How can a small helical protein grip a surface made largely of charged and polar groups? This site, on a putative HAD superfamily hydrolase from Allobranchiibius, presented arginines and a lysine alongside acidic residues and an exposed loop. Water already solvates such groups well, so a binder has to compensate for each interaction with water that it displaces.

Target sequence: MNQPHEDPSSTASAKAVLFDYGGVITTPIRGSIASWTSEADIDPQSFSRVLKRWLGRDASPDSPIHRLERGELSASEFNTLLTRELRSPSGDPVPPGDYLRGMFKASKVDEGTVALVRDLRAAGVRTGLLSNSWGFSYDRTLLDELFDPVVISGEVGMRKPEKRIFDLAVERLGLAPGDVVFVDDAEPNLVGARAAGLRTVLHKDAATTRAAFEKLLQHAPTSASL

Starting minibinder, 85 residues: MSEEVKLKYGLAEKLYKIMEKKYTRKIKRNKSPARIELLKDIREEFRIEIQEIRESVEEGDEVKFMDYFDDFMYYVELSLKSNRD

Predicted complex (target, then binder):
């Protein structure tokens, strides 16, 4: 008797799910740029040009954002570099300030995604975090509740989409890469995860990501539902 | 190329002409050298973005097209939200 063909992107047999933080557990920073730059009197397109140069598809591995994410720059050193690139709406350089810290004030926890993580845990699925950090505030109590392992780029000296950070996360799970699904909102990170042998889900919103895990959630006891 | 890509490409070209005219007008009306240089940089970014979109269409690469189109629309959105003076 022939076995059915399996879709390699299927999540049905996953033993663990690794989650991105920014734009998955929290709201995307891109959605906050207009409001934050207005409050800080920064031309929003000067900031978006910095993101494209330092984090975009053509960014050097030596870019300031990549170095910050790997822990090779301090938050203060990065903020100095960022400040040089920012312009007020007048076109003048922005005044001295803590612009890196200000960017994250508008970021909010996505309750739908948090609920999904909790439901996966209740269904016996392991959940881990894999985040490229800019050196600012995680709610460590929340992370410790939701995730084991917690892999943060600045703490391990590696960043997504480098193969080695996925290898580390999988090693900490104690699983084969093919048993792990990685959830991220950035396609380059998903490409890196697939190259490391993980399955992937592109995160657009909590509801569509939840739908991707429907079969795993079907094993949750009804008395465990809230 | 799919019908969705053809429609989005037509929209991108129309929006580019609008953005190019918007910033060209702002540059002509301004007297501050620092403001003029900022506005020129923004206009150039739109030109780069539309050129990347055009190249993806020429290559027939719909995945690349959609990625570049999403970036372009984000820059248009930022421009519209910050439309002051």
């Amino acid at each position: 008797m022939n076995q059915p063909h399996e879709d390699p992107s299927s999540t049905a047999s996953a033993k663990a799910v690794l989650f991105d933080y920014g734009g998955v557990i929290t709201t995307p920073i891109r959605g906050s740029i207009a409001s934050w730059t207005s409050e800080a009197d920064i031309d929003p397109q000067s900031f978006s040009r910095v993101l494209k140069r330092w984090l975009g598809r053509d960014a050097s591995p030596d870019s300031p954002i990549h170095r910050l994410e790997r822990g090779e720059l301090s938050a203060s050193e990065f903020n100095t570099l960022l400040t040089r690139e920012l312009r007020s709406p007048s076109g003048d350089p922005v005044p001295p300030g803590d612009y890196l810290r200000g960017m994250f004030k508008a970021s909010k926890v996505d309750e739908g995604t948090v609920a999904l993580v909790r439901d996966l845990r209740a269904a016996g699925v392991r959940t881990g975090l894999l985040s490229n950090s800019w050196g600012f505030s995680y709610d460590r109590t929340l992370l410790d509740e939701l995730f084991d392992p917690v892999v943060i780029s600045g703490e391990v000296g590696m960043r997504k989409p480098e193969k080695r950070i996925f290898d580390l996360a999988v090693e900490r799970l104690g699983l084969a890469p093919g048993d792990v699904v990685f959830v991220d909102d950035a396609e380059p990170n998903l490409v890196g995860a697939r190259a490391a042998g993980l399955r992937t889900v592109l995160h657009k919103d909590a509801a569509t990501t939840r739908a991707a895990f429907e079969k795993l959630l079907q094993h949750a006891p009804t008395s465990a539902s809230l | 190329m799919s019908e969705e890509v053809k429609l989005k490409y037509g929209l991108a070209e129309k929006l580019y002409k609008i953005m190019e005219k918007k910033y060209t007008r702002k540059i002509k009306r301004n007297k501050s050298p620092a403001r003029i240089e900022l506005l020129k940089d923004i206009r150039e970014e739109f030109r780069i973005e539309i050129q990347e979109i055009r190249e993806s269409v020429e290559e027939g690469d719909e995945v690349k097209f959609m990625d570049y189109f999403d970036d372009f629309m984000y820059y248009v959105e930022l421009s519209l939200k910050s439309n002051r003076d």

All structures and binding outcomes here were computed, and none was measured. Each round altered the incumbent, the best design so far, and changes were carried forward only when the variant replaced it.

## Round 1: A34S

Swapping in A34S left an about equally good binder, by prediction. On binder helix 2, alanine had rested against target G91. Serine kept that contact and added hydrogen bonds to target D92 and the S90 backbone, perhaps only repaying the cost of desolvating its hydroxyl. The starting design remained the incumbent.

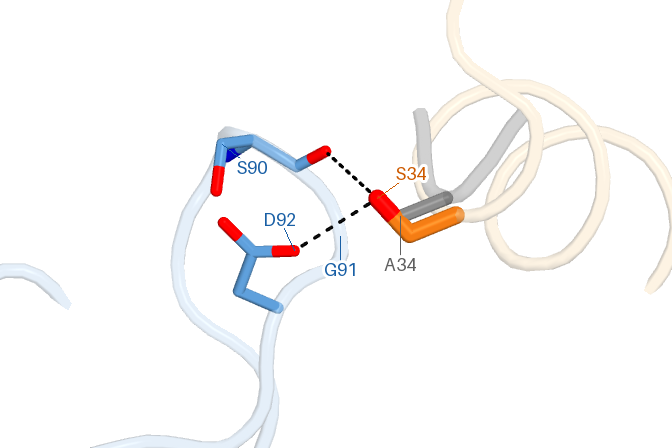
A34S beside target S90, G91 and D92, with the old side chain gray, the new one orange and target residues blue. Throughout, dashed lines are the polar contacts of just the one model drawn; some don't hold up in repeat predictions, and the text doesn't count them.

## Round 2: E45S

Predicted affinity following E45S turned out far lower. The helix 2 glutamate had lain against target R49 and formed a salt bridge with target K52. With serine, the binder could not be placed reliably, suggesting that the charge, the reach or both mattered.

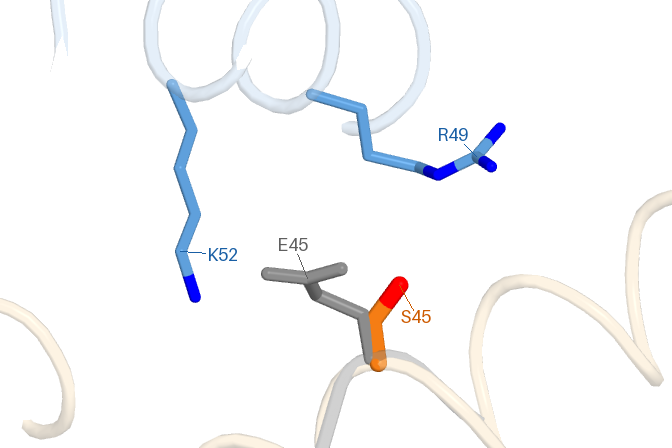
E45S laid onto the earlier pose, with target R49 and K52.

## Round 3: S82N

The S82N variant was predicted to bind more strongly than the incumbent, and replaced it. Serine, late in binder helix 3, had packed against target P44, whereas asparagine only grazed target D43, P44 and Q45. These contacts did not explain the gain.

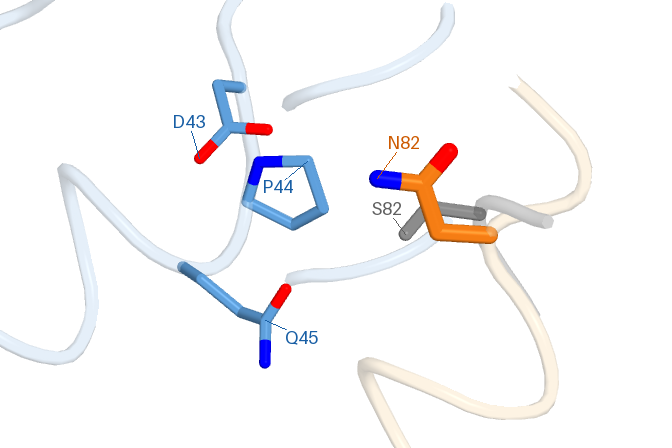
S82N beside target D43, P44 and Q45.

## Round 4: A34S

Next came A34S on the new incumbent, which tended to leave modelled binding alone. Serine again kept alanine's contact with target G91 and hydrogen-bonded to target D92. An extra bond did not guarantee an advantage, and alanine stayed.

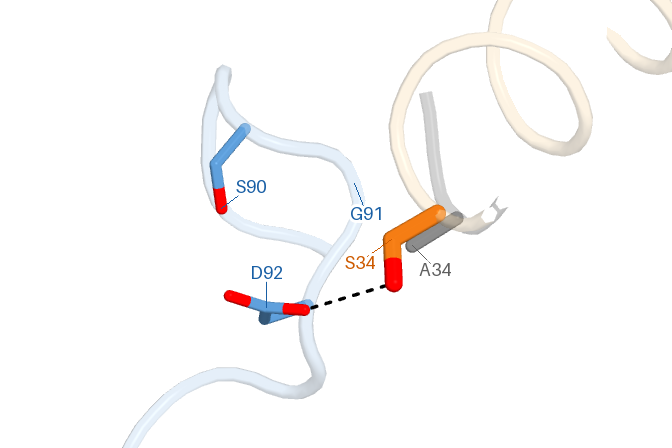
A34S against target S90, G91 and D92.

## Round 5: N82H

Following N82H, predicted binding was reduced. Histidine settled against target P44, which asparagine had only brushed. Serine had packed there too and also fared worse than asparagine, so closer contact with this proline seemed a poor guide.

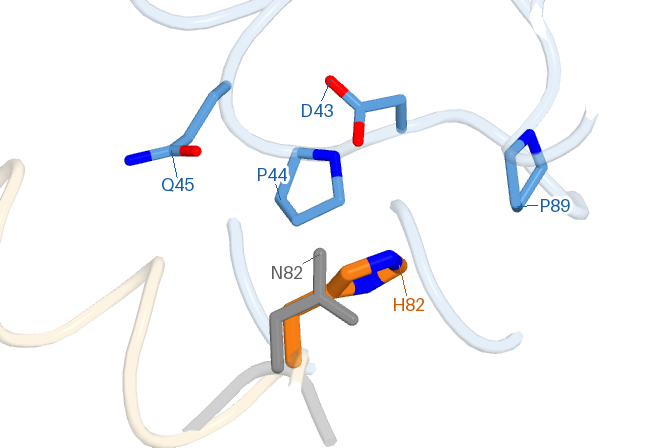
N82H near target D43, P44, Q45 and P89.

## Round 6: D41E/R84Y

Per the model, binding after D41E/R84Y moved downward. On binder helix 2, the longer acid turned a packing contact with target R49 into a salt bridge. In the binder's tail, tyrosine traded arginine's contact with target P89 for packing on target D43 and P44, with a hydrogen bond to D43. Meanwhile, binder Y23 and Y74 lost hydrogen bonds to target Q45 and the R30 backbone, respectively. Neither change could be blamed alone.

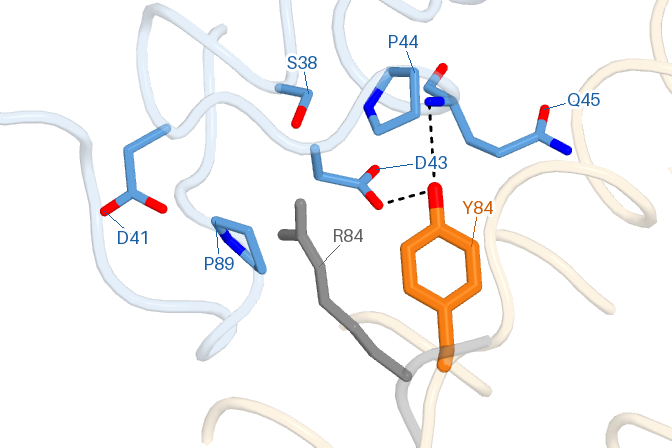
R84Y with target residues including D43, P44 and P89.

## Round 7: R35L

Swapping in R35L left a far weaker predicted binder, with no dependable bound arrangement. The helix 2 arginine had hydrogen-bonded to the backbone of target P89 and lain against target S90, the two main chains also bonding there. Leucine's side chain cannot donate hydrogen bonds, which plausibly loosened the hold on this loop.

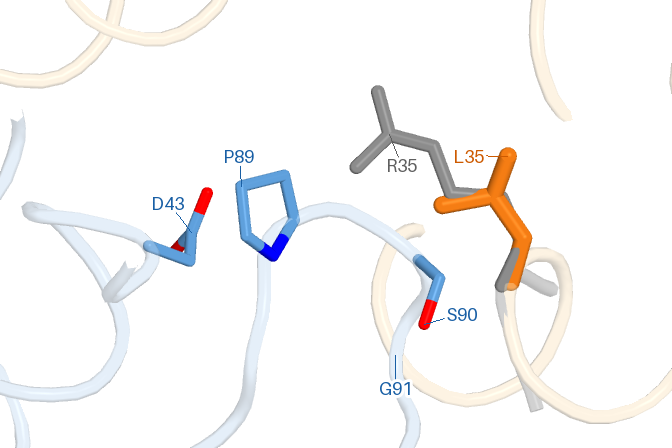
R35L superimposed on the earlier pose, with target D43, P89, S90 and G91.

## Round 8: R35K/S79V

Computed affinity following R35K/S79V turned out lower. Lysine reproduced arginine's contacts with target P89 and S90. On binder helix 3, valine pressed against target Q45, which serine had scarcely reached, and binder Y23 lost its hydrogen bond to that glutamine. Valine may have disturbed this polar pairing, but its effect was not separated from lysine's.

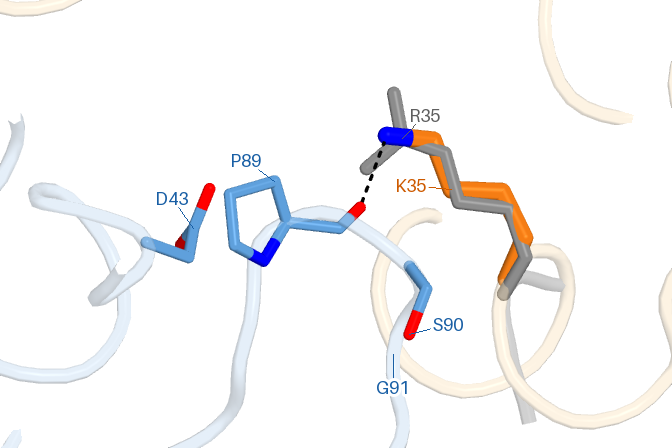
R35K beside target D43, P89, S90 and G91.

## Round 9: Y75F

The Y75F variant was predicted to bind far more strongly and became the incumbent. On binder helix 3, tyrosine had made a backbone hydrogen bond with target Q45 and packed against target S48. Phenylalanine kept both and extended its packing to target Q45 and R49. Binder E45 gained contact with target R49, as did binder K64 and D67 with target R57, although binder D71 lost its salt bridge to R57. Removing the hydroxyl probably let the ring nestle against the aliphatic parts of these polar side chains.

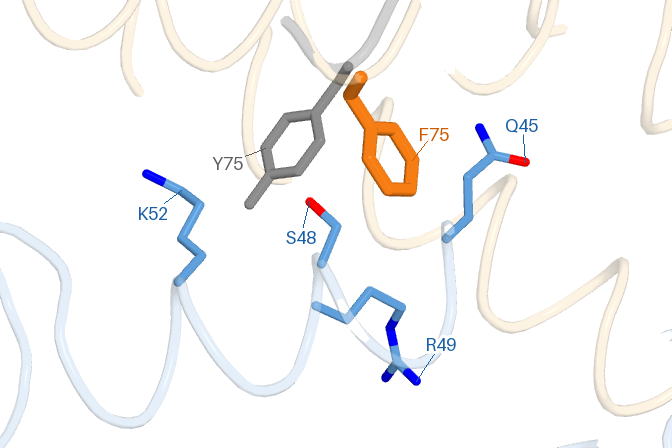
Y75F among target Q45, S48, R49 and K52.

## Round 10: E45F/Y68R

Next came E45F/Y68R, which greatly worsened modelled binding and left the binder's placement uncertain. Binder E45 had by now formed a salt bridge with target R49, while Y68 on helix 3 lay against target R57 and hydrogen-bonded to target D58. Removing an acid and adding a base probably suited this positive patch poorly, though the individual costs were unknown.

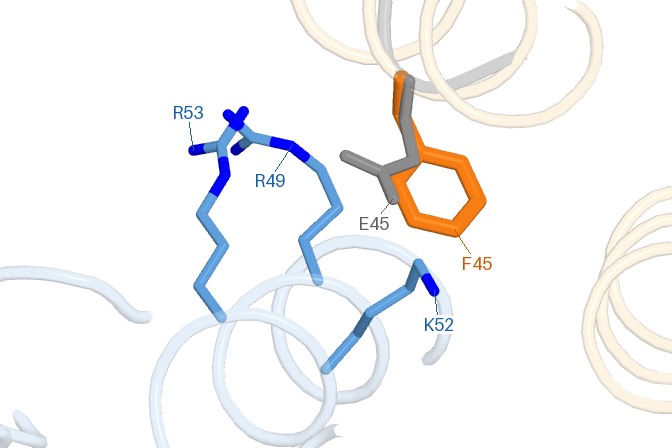
E45F laid onto the earlier pose, with target R49, K52 and R53.

## Round 11: F75L

Following F75L, predicted binding was sharply reduced. Leucine merely skimmed target Q45, giving up the backbone hydrogen bond and the packing on target S48 and R49. Hydrophobicity alone seemed insufficient, and the position appeared to need a broad, flat ring.

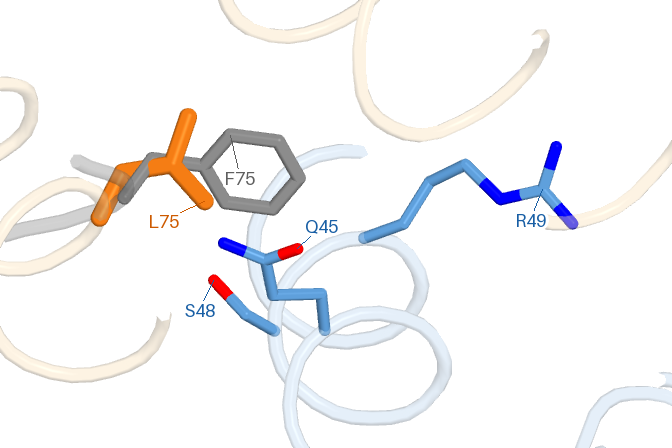
F75L beside target Q45, S48 and R49.

## Round 12: I42H

Per the model, binding after I42H moved neither clearly up nor down, so isoleucine stayed on helix 2. Histidine preserved the packing against target Q45 and added hydrogen bonds to target D43 and R49. Salt bridges to target K52 and R57 appeared elsewhere, but binder D41 lost its hold on target R49. Gains and losses may have cancelled.

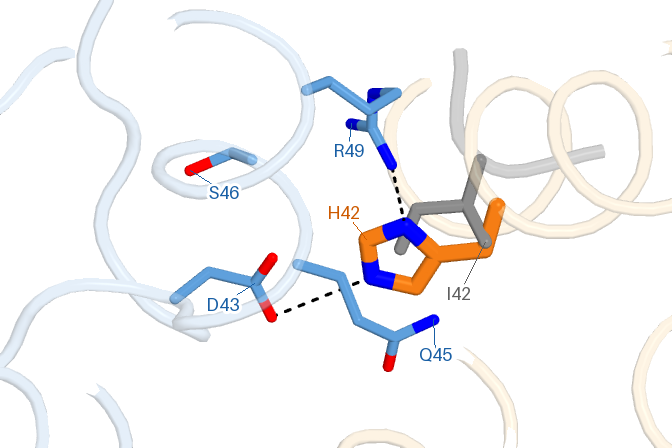
I42H among target D43, Q45, S46 and R49.

## Round 13: E45D

Swapping in E45D left a weaker binder, by prediction. Aspartate retained the packing and salt bridge with target R49, but binder F75 lost contact with that arginine. The shorter acid may have drawn it away from the ring, which would make length important alongside charge.

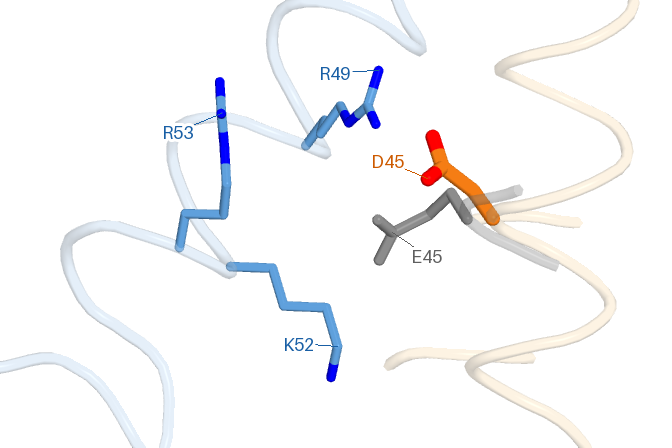
E45D near target R49, K52 and R53.

## Round 14: D41F

Predicted affinity following D41F turned out far lower, and no trustworthy complex emerged. The binder's aspartate had packed against target R49 and paired with its charge. Phenylalanine removed that pairing and added bulk, either of which could have been responsible.

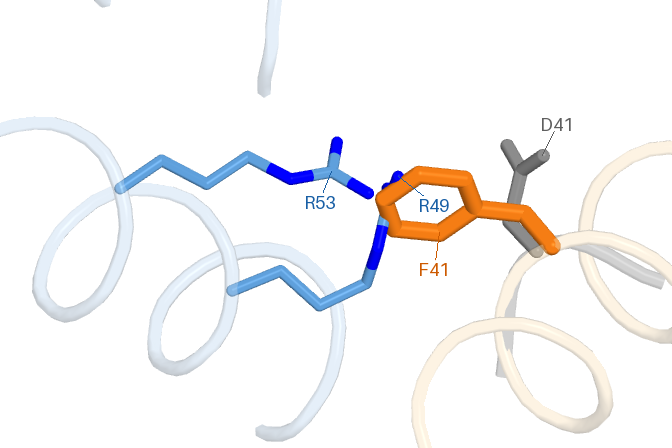
D41F superimposed on the earlier pose, with target R49 and R53.

## Round 15: L38A

The L38A variant was expected to bind far less strongly than the incumbent. From binder helix 2, leucine had spanned target D43, R87, P89 and G91. Alanine reached only R87 and G91, probably leaving a gap. Binder N82 also lost a hydrogen bond it had acquired with target D43.

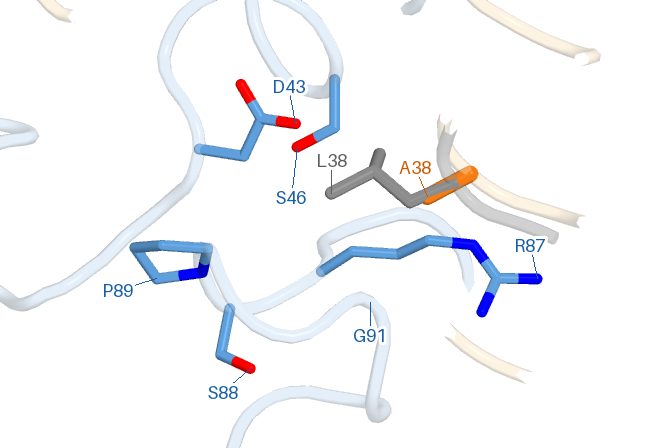
L38A with target residues including D43, R87, P89 and G91.

## Round 16: L38N

Next came L38N, which tended to worsen computed binding, though less severely than alanine. Asparagine likewise lost target D43 and P89, and binder R35 lost its hydrogen bond to the P89 backbone. Together, the two variants suggested a need for both bulk and nonpolar character.

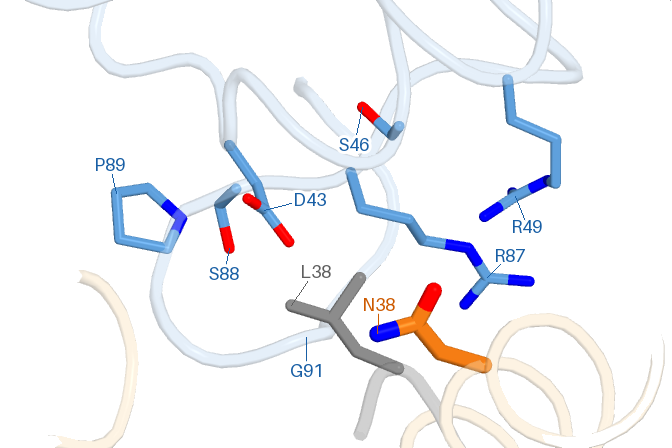
L38N with target residues including D43, R49, R87, P89 and G91.

## Round 17: A34S/Y74F

Following A34S/Y74F, predicted binding was enhanced, and both changes were kept. Serine retained alanine's packing on target G91 and D92 and hydrogen-bonded to D92. On binder helix 3, phenylalanine gave up tyrosine's hydrogen bond to the target R30 backbone but still lay against target R30 and I33. The earlier neutrality of A34S hinted that Y74F contributed, but neither was tested alone on this incumbent, so the gain belonged to the pair.

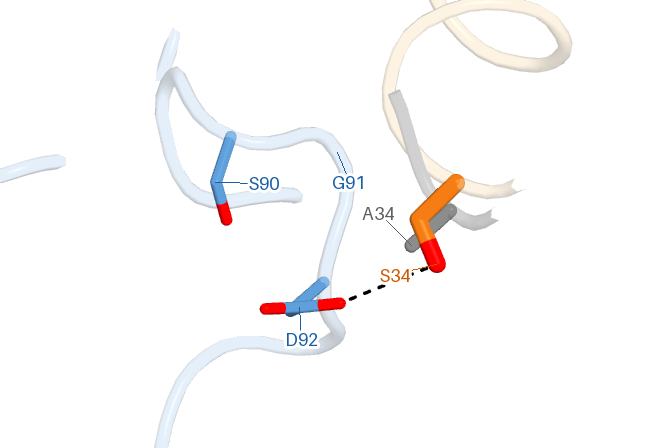
A34S next to target S90, G91 and D92.

## What the predictions favored

The best design carried A34S/Y74F/Y75F/S82N. Its interface was modelled with confidence, and it was predicted to bind far better than the starting design.

Final sequence: MSEEVKLKYGLAEKLYKIMEKKYTRKIKRNKSPSRIELLKDIREEFRIEIQEIRESVEEGDEVKFMDYFDDFMFFVELSLKNNRD

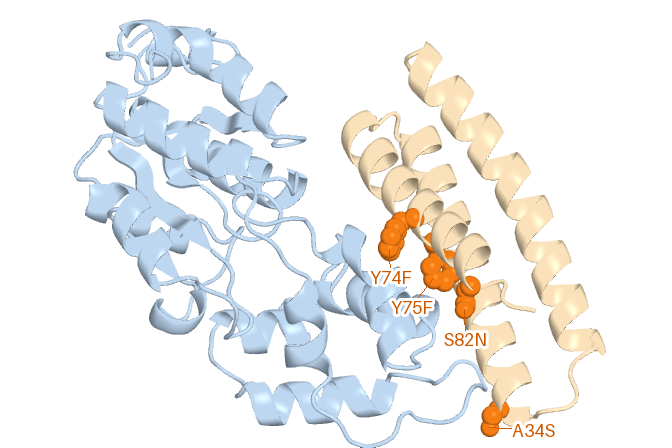
The final complex, with the target pale blue, the binder pale orange and side chains that differ from the start as orange spheres.

On binder helix 2, the predictions favored acids facing target R49: D41, and E45 with its full glutamate reach. Against the target loop around P89, they favored a hydrogen-bond donor, R35, and a bulky nonpolar residue, L38. On binder helix 3, they preferred phenylalanine at 75 to tyrosine or leucine, and asparagine at 82 to serine or histidine. Binder F74 was favored in company with S34.

The predictions argued against removing or shortening those acids, putting leucine at binder position 35, shrinking L38 or making it polar, and giving up the ring at 75. Extra hydrogen bonds from binder positions 34 and 42 brought no clear predicted benefit alone. Even this polar site seemed to reward close nonpolar packing, supported by well-placed opposite charges.